Mutating a nanobody against a bacterial MazG protein

The target is a bacterial MazG nucleotide pyrophosphohydrolase domain-containing protein.

Target sequence: MTDDALRQAADTMRTVRERCAWTRTIDHRDLVPYLVEESAEVIDAVESGTRADLREELGDLLWQVLFHAEIAAGDPDDPFDIDDVARGLTEKMVRRHPHVFADAVASTPE

Starting nanobody, numbered sequentially along the chain: QVQLVESGGGLVQPGRSLRLSCAASGYVLRIFIMAWYRQAPGKQRELVASIKVDGSAYYADSVKGRFTISRDNGKNTVYLQMNSLKPEDTAVYYCNVVFRDYWGQGTQVTVSS

Here is the predicted structure of the unmutated complex.
Amino acid sequence: MTDDALRQAADTMRTVRERCAWTRTIDHRDLVPYLVEESAEVIDAVESGTRADLREELGDLLWQVLFHAEIAAGDPDDPFDIDDVARGLTEKMVRRHPHVFADAVASTPE
Amino acid sequence: QVQLVESGGGLVQPGRSLRLSCAASGYVLRIFIMAWYRQAPGKQRELVASIKVDGSAYYADSVKGRFTISRDNGKNTVYLQMNSLKPEDTAVYYCNVVFRDYWGQGTQVTVSS
């Protein structure tokens, strides 16, 4: 757990929103154009960039997912967070790959 | 790609006004959050003002009530109207797309007696 880089990235995003008042004014709609641009930069890295470029652009795309999740965690009516997003993804992927997880070493408890 | 060109700086006396302009690539103003930053010698660059696509503006406490950010999408330009200028406002002013690194040379504002 102490070397969990994914958790560290999520915690960093939370800290940025907690400590920077301006980032707390940013909503989901404000980020949509940035998500579009980051997706294009990943494509450019795949088509004509280096491995280092690809790693960087994937990080920027991950940052968008984390940012949206932190905004959602603050929703007073129907909150969810990055853990809810990740749990939903995991459940979907396990369900769609029964040949992988039916025979695999212990699945997550249900 | 994206080009941002700042202009309108100069040397002025305290209490006077200046209007800075930022010429941007056409569609950039319509879809991104635009901002003005400033950097004084020996200090870190700081956010001065930002403006969302819907026109909502944010101001640093040090300039609130004195500076106004605006945009003209027809002219592809973001403005910073700076009133009641103080010596503490002396800095190089930059415009940028928030969360991007399109930094140019900026425009110098010097407020001095």

All structures and changes in binding described here come from computation, not from measurement.

What happens when the nanobody receives Y58F in CDR2, with V98W and R100K in CDR3?

Result: The variant scores above the starting design and becomes the parent. Trp98 keeps valine's contacts and spreads across a hydrophobic patch of target Trp22, Ile26, Leu31, Tyr34 and Phe67, while binder Phe99 loses Trp22 and Phe67. Phe58 adds target Ala21, and Lys100 keeps the salt bridge to target Glu38 but not Glu37. No single mutation can take the credit.

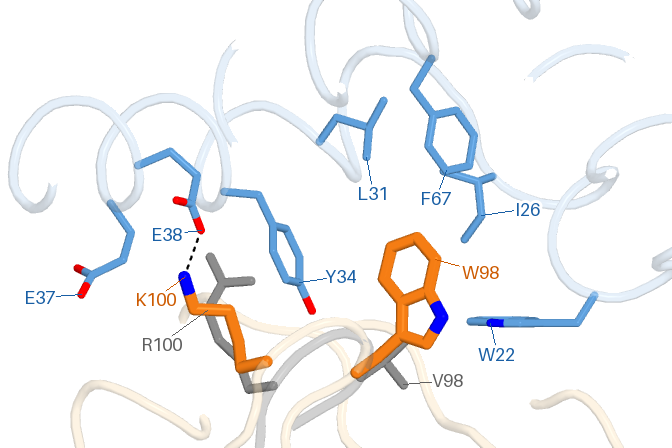
V98W and R100K near target Trp22, Tyr34 and Glu38, with old side chains gray, new ones orange and target residues blue. Throughout, dashed lines are the polar contacts of just the one model drawn; a bond that most other predictions lack is treated as absent in the text.

How does the parent respond to F32P in CDR1, K52N in CDR2 and F99I in CDR3?

Result: The combination is predicted to be very harmful and is dropped. The variant cannot be placed reliably on the target. In the parent, Phe32 rests against target Pro33, Tyr34 and Glu37, while Lys52 forms a salt bridge with target Asp30 and a hydrogen bond to the Thr25 backbone. Losing the ring and the charge may undo both anchors.

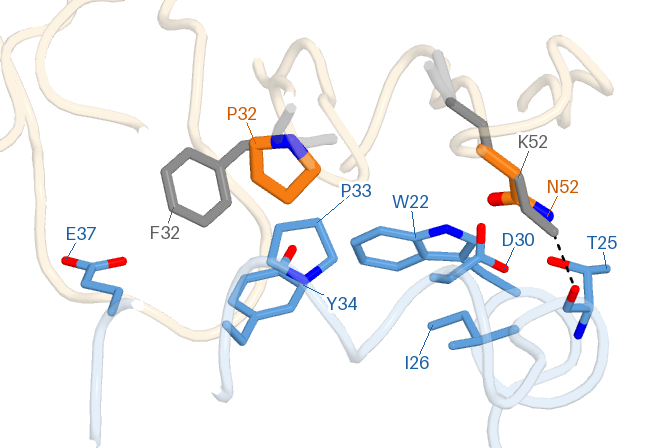
K52N and F32P beside target Thr25, Asp30, Pro33 and Tyr34.

What do I31Y, F58V and K100S do together?

Result: They score below the parent, which stays. Tyr31 meets target Pro33 more fully than isoleucine does, but Val58 loses target Ala21. Short, neutral Ser100 gives up both target Tyr34 and the salt bridge to Glu38, plausibly a cost on this acidic helix.

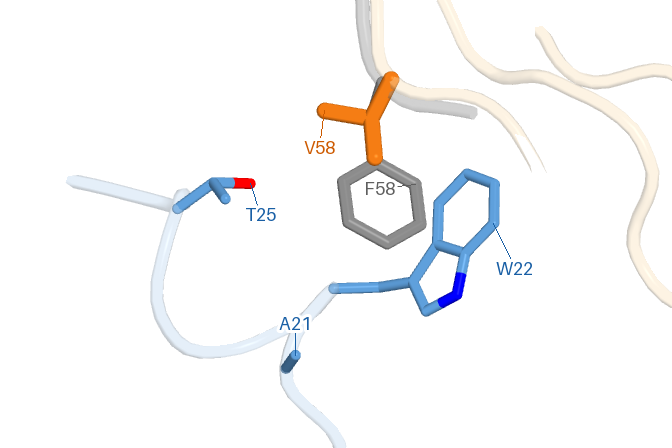
F58V beside target Ala21, Trp22 and Thr25.

What about L29I and I31H, both in CDR1?

Result: The pair is predicted to be helpful and is carried forward. His31 sits against target Pro33, which isoleucine only grazes, and binder Tyr27 gains packing and a hydrogen bond with target Glu37. Position 29 has no lasting target contact before or after, so any contribution is probably indirect, perhaps through loop shape.

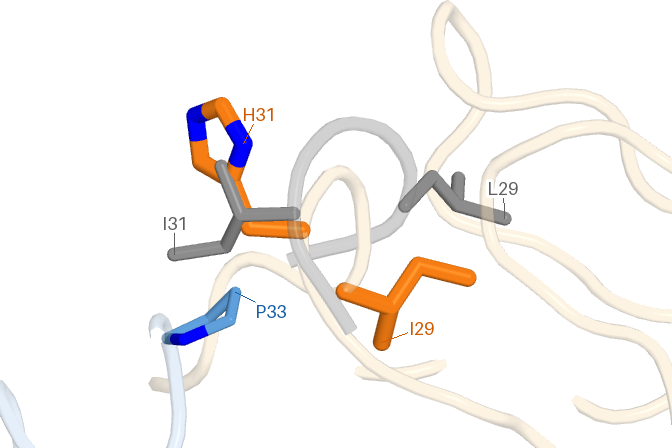
I31H and L29I with target Pro33.

How do S50G in CDR2 and K100R in CDR3 fare?

Result: This variant comes out behind in the prediction and is set aside. The parent's Lys100 now pairs with target Glu37, Glu38 and Glu41, and arginine keeps those salt bridges. Gly50 nearly loses serine's contact with target Trp22, making it the likelier cause.

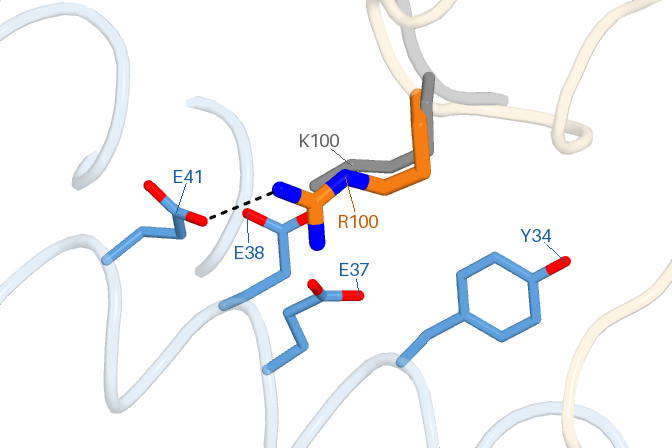
K100R among target Tyr34, Glu37, Glu38 and Glu41.

What follows from Y27K, S50N and K52D?

Result: The variant scores far below the parent and is discarded. No dependable binding arrangement emerges. Asp52 would bring a negative charge toward target Asp30, where lysine supplies a positive one, and Y27K removes the ring that lies against target Glu37.

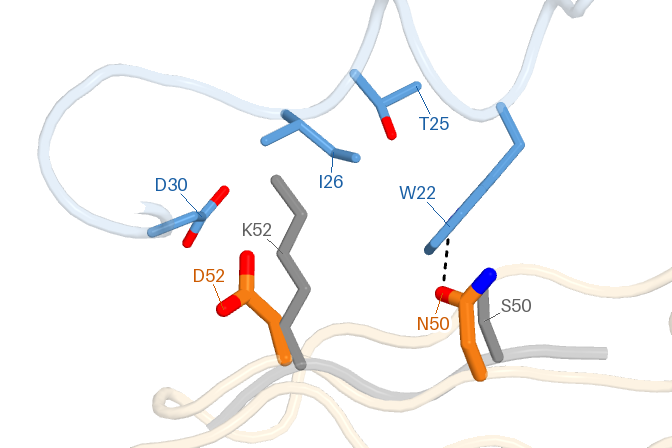
K52D and S50N near target Trp22, Thr25 and Asp30.

And if K52E is paired with Y102I in CDR3?

Result: These mutations are predicted to be very harmful, so the parent stands. The modelled complex is too uncertain to read. Since binder Tyr102 only brushes target Glu41, suspicion falls mainly on the charge reversal facing target Asp30.

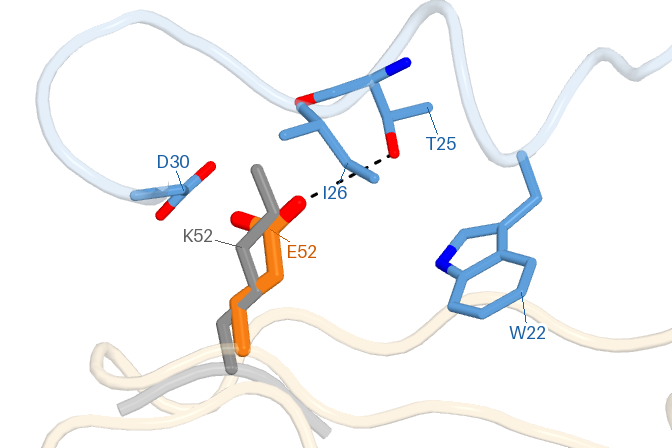
K52E near target Trp22, Thr25 and Asp30.

What is the effect of F32V with F58T?

Result: The pair comes out far behind in the prediction and is not kept. Val32 retains target Tyr34 but loses Pro33 and Glu37, while Thr58 retains target Trp22 but loses Ala21. These small, branched side chains apparently cannot cover the helix surfaces that the rings span.

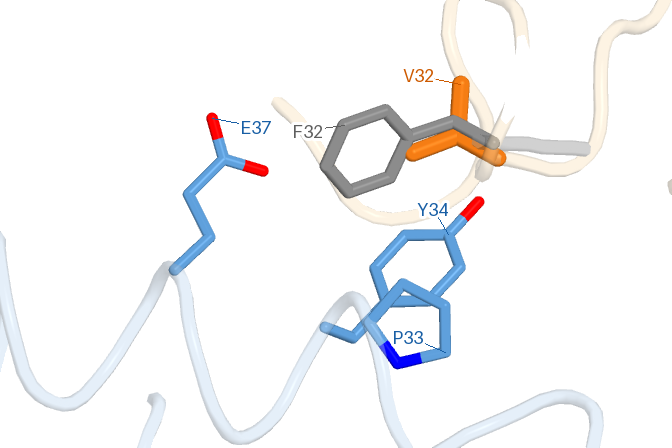
F32V beside target Pro33, Tyr34 and Glu37.

Where do H31I, W98A and K100R leave the design?

Result: Together they are predicted to be harmless, with no clear gain, and the parent stays. Ala98 gives up much of tryptophan's packing but keeps target Trp22 and the backbone hydrogen bond to Tyr34. Binder Ser50 regains a hydrogen bond to that Trp22 and binder Phe99 returns to it, which may compensate. Ile31 and Arg100 preserve their positions' contacts.

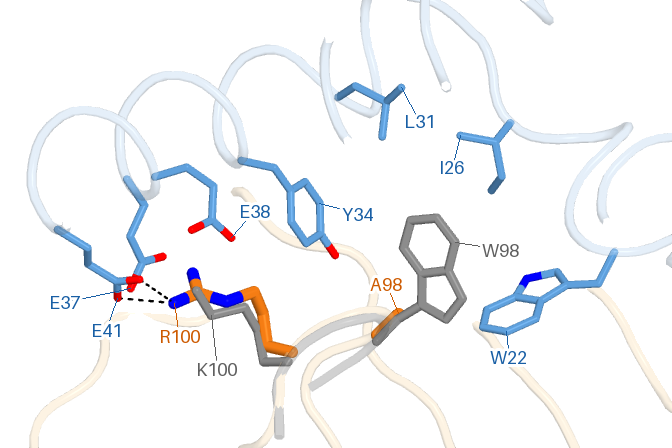
K100R and W98A with target Trp22, Tyr34, Glu37 and Glu38.

What comes of I33D in CDR1 and V97Y in CDR3?

Result: The variant scores far below the parent and is dropped. Its position on the target is unresolved. Binder Ile33 lies against target Trp22 and Tyr34, where burying an aspartate would probably be costly. Tyrosine might also crowd position 97, where valine just reaches target Tyr34.

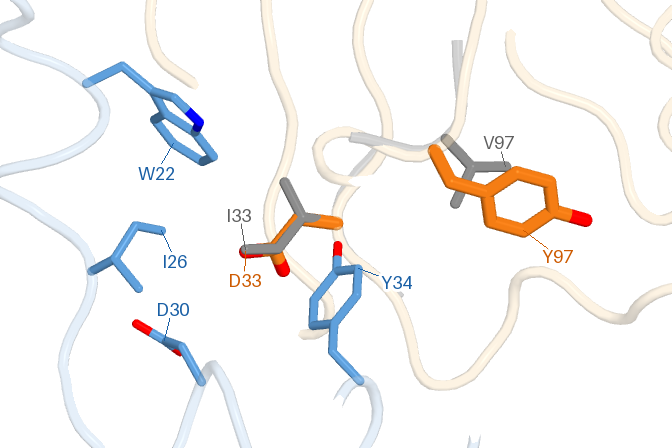
I33D and V97Y near target Trp22, Asp30 and Tyr34.

How does a variant with S50N, F58I and F99H compare?

Result: It comes out behind in the prediction, leaving the parent in place. Asn50 still meets target Trp22, His99 still meets target Trp63, and Ile58 trades target Ala21 for Thr25. These modest contact changes do not explain the decline.

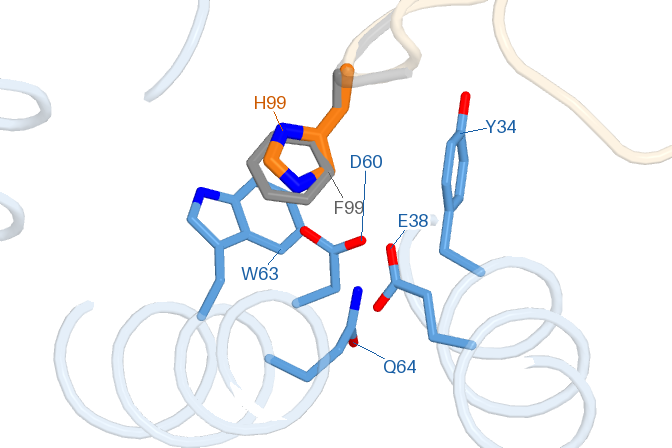
F99H near target Tyr34, Asp60 and Trp63.

What does S50G do alongside V97A?

Result: The pair scores below the parent and is set aside. Gly50 again keeps only a faint contact with target Trp22, while Ala97, like valine, just skims target Tyr34. Binder Tyr27 also loses its packing and hydrogen bond with target Glu37. Both glycine variants fall behind, which hints that the serine side chain is useful, though neither isolates it.

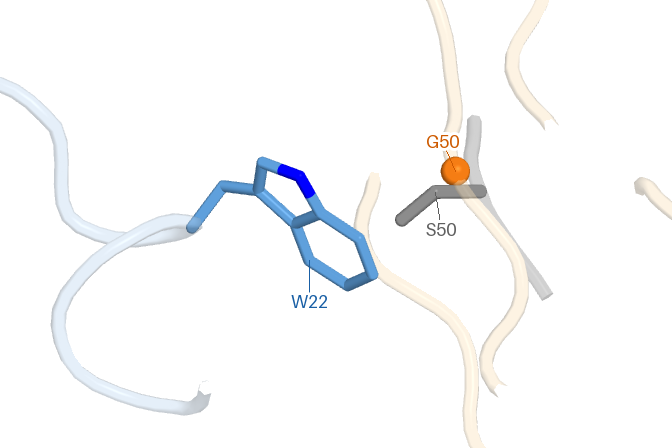
S50G beside target Trp22.

What if the mutations are F32W, S50L and F58L?

Result: The set is predicted to be harmful and is not adopted. Trp32 and Leu50 keep their positions' partners, and Leu58 exchanges target Ala21 for Thr25. Binder Ile33, Lys52 and Trp98 all lose touch with target Trp22, suggesting that the new side chains disturb the fit around that ring.

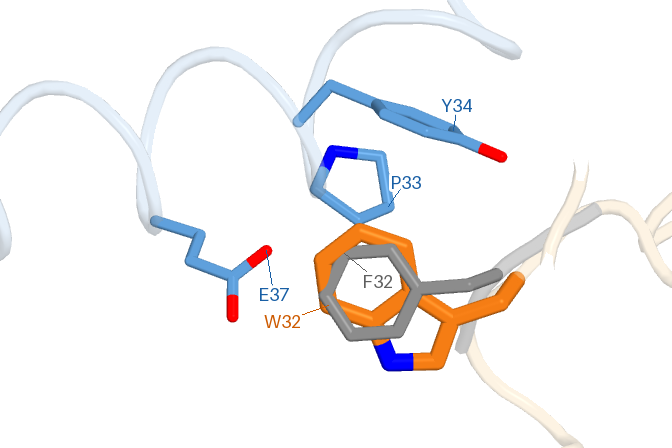
F32W beside target Pro33, Tyr34 and Glu37.

How do I33E and F58V affect the parent?

Result: The variant comes out far behind in the prediction and is discarded. It finds no trustworthy placement on the target. Glu33, like aspartate earlier, would put a negative charge against target Trp22 and Tyr34 and near Asp30. F58V also removes a ring from target Ala21 and Trp22, so both mutations may contribute.

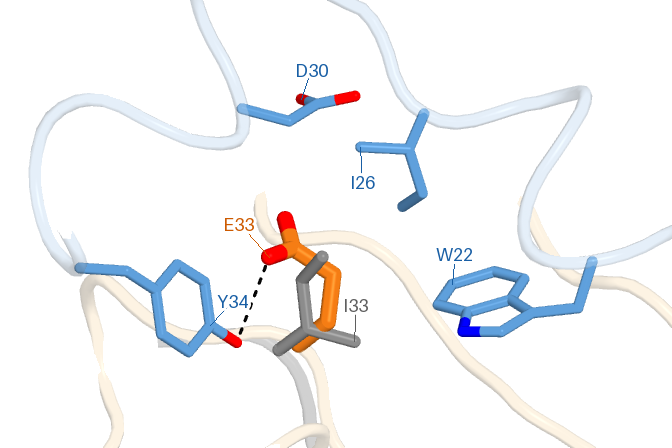
I33E near target Trp22, Asp30 and Tyr34.

What happens with S56A in CDR2 and W98A in CDR3?

Result: The variant comes out ahead in the prediction and becomes the parent. Ala98 keeps target Trp22 and the backbone hydrogen bond to Tyr34. With the bulky tryptophan gone, binder Phe99 lies against target Trp22, Ile26, Tyr34 and Phe67, and binder Ser50 recovers its hydrogen bond to Trp22. Positions 98 and 99 thus seem to compete for one hydrophobic patch. Position 56 makes no stable target contact as either residue, but W98A brings no gain in its earlier combination, so the credit belongs to the pair.

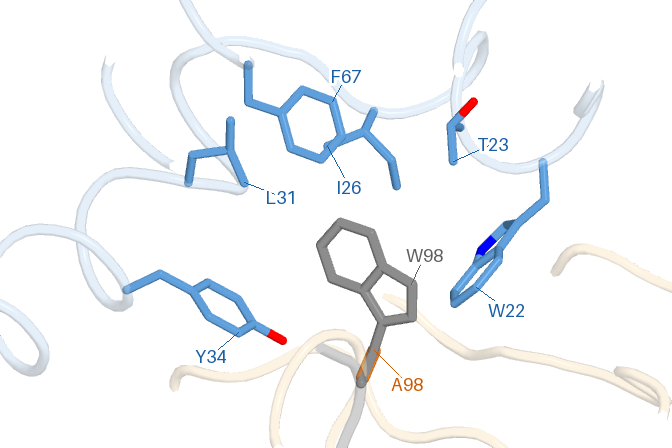
W98A among target Trp22, Ile26, Leu31, Tyr34 and Phe67.

What do Y27K, V97S and F99V bring?

Result: They are predicted to be very harmful and are not kept. Val99 picks up target Leu31 but loses Trp22 and Ile26. The backbone hydrogen bond to target Tyr34 passes from binder Ala98 to Ser97, suggesting a shifted CDR3. Lys27 replaces tyrosine's hydrogen bond to target Glu37 with a salt bridge, but binder Lys100 loses its own bridge to that residue, so the added charge may gain little.

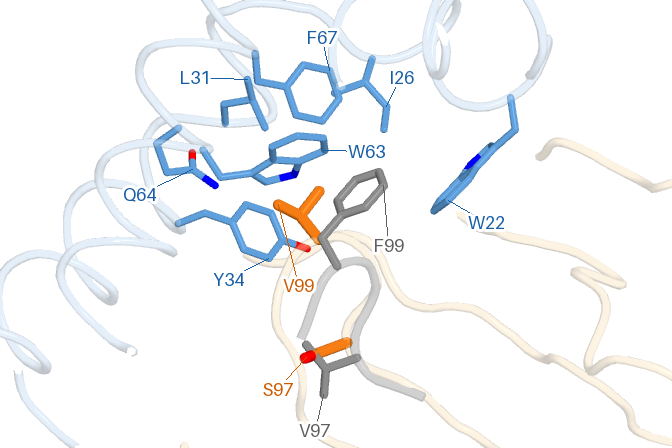
F99V and V97S near target Trp22, Ile26, Leu31, Tyr34 and Phe67.

How do I33V, S50T and F99W fare together?

Result: The variant scores below the parent, which stays. Trp99 adds target Leu31 to phenylalanine's contacts, and Val33 keeps the backbone hydrogen bond to target Tyr34. However, Thr50 lacks serine's hydrogen bond to target Trp22, and binder Phe32 loses target Glu37. These losses may outweigh the wider reach of the larger ring.

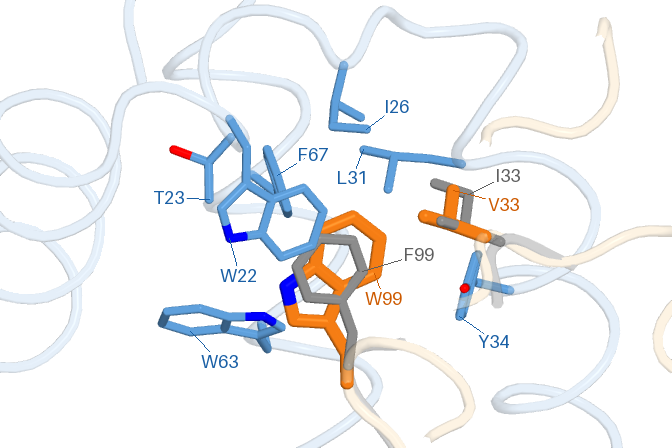
F99W and I33V with target Trp22, Ile26, Leu31, Tyr34 and Phe67.

What is the effect of F32Y, I33V and K52E?

Result: The combination comes out far behind in the prediction and is dropped. Glu52 loses lysine's hydrogen bond to target Thr25 and its salt bridge to Asp30, leaving two negative charges close together. That repulsion is the likeliest cause, since the other changes look mild: Tyr32 trades packing on target Glu37 for a hydrogen bond, and Val33 adds contact with target Asp30.

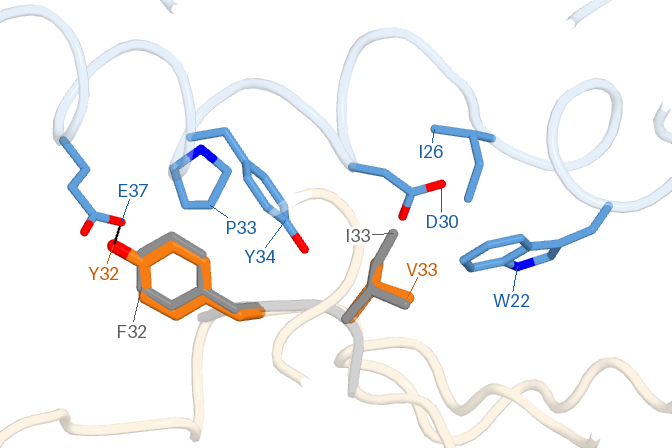
F32Y and I33V near target Asp30, Pro33, Tyr34 and Glu37.

What follows from F32M, A98L and K100N?

Result: The variant scores far below the parent and is not adopted. Neutral Asn100 loses all of lysine's contacts, including the salt bridges to target Glu37, Glu38 and Glu41, probably the largest cost. Met32 no longer reaches target Glu37, and binder Asp101 comes near the like charge of target Glu56. Leu98 keeps alanine's contacts, though binder Ser50 stops packing against target Trp22.

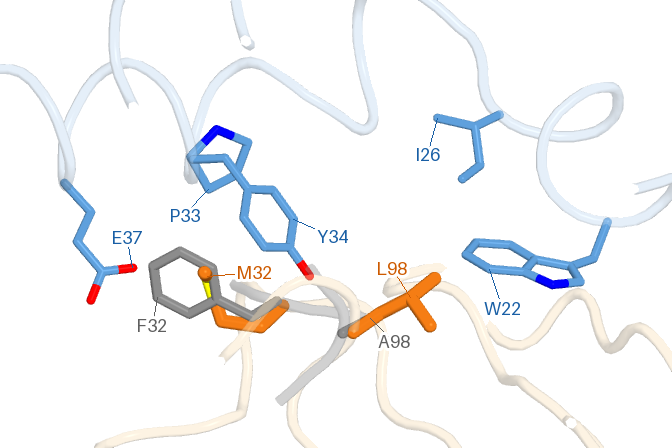
F32M and A98L beside target Trp22, Pro33, Tyr34 and Glu37.

The best design carries L29I, I31H, S56A, Y58F, V98A and R100K. It scores far above the starting nanobody, and its interface is predicted with moderate confidence.

Final sequence: QVQLVESGGGLVQPGRSLRLSCAASGYVIRHFIMAWYRQAPGKQRELVASIKVDGAAFYADSVKGRFTISRDNGKNTVYLQMNSLKPEDTAVYYCNVAFKDYWGQGTQVTVSS

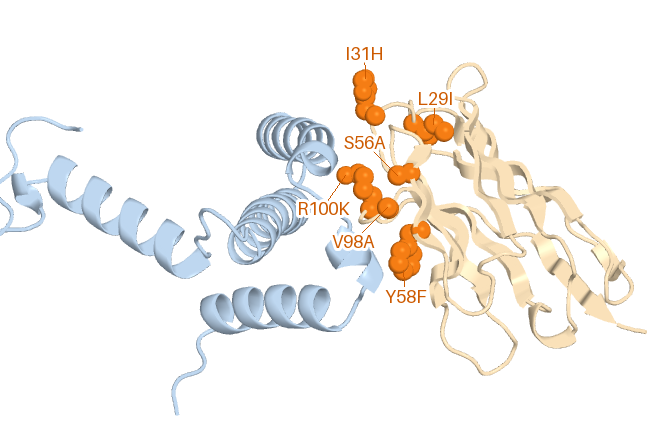
The whole final complex, with the target pale blue, the binder pale orange and the side chains that differ from the start as orange spheres.

The predictions favor a binder that surrounds target Trp22 and Tyr34 with well-fitted, mostly hydrophobic side chains. Binder Phe32 spans target Pro33, Tyr34 and Glu37, binder Phe58 covers target Ala21 and Trp22, and framework Leu47 also meets that tryptophan. One large ring appears sufficient for the patch that includes target Ile26 and Phe67: in the best design binder Phe99 supplies it, with a small Ala98 beside it. Binder Ser50 adds a hydrogen bond to target Trp22, and positions 33 and 98 make backbone hydrogen bonds with target Tyr34.

Around this core, the predictions favor positive charge facing the target's acids: binder Lys52 for target Asp30, and lysine or arginine at binder position 100 for target Glu37, Glu38 and Glu41. Binder Tyr27, His31 and Tyr102 add contacts along the same helix. The changes to avoid are an acid at binder position 33 or 52, a neutral residue at 52 or 100, loss of the ring at 32, 58 or 99, and glycine or a larger residue in place of Ser50. Because every variant combines mutations, these preferences are inferences from recurring patterns.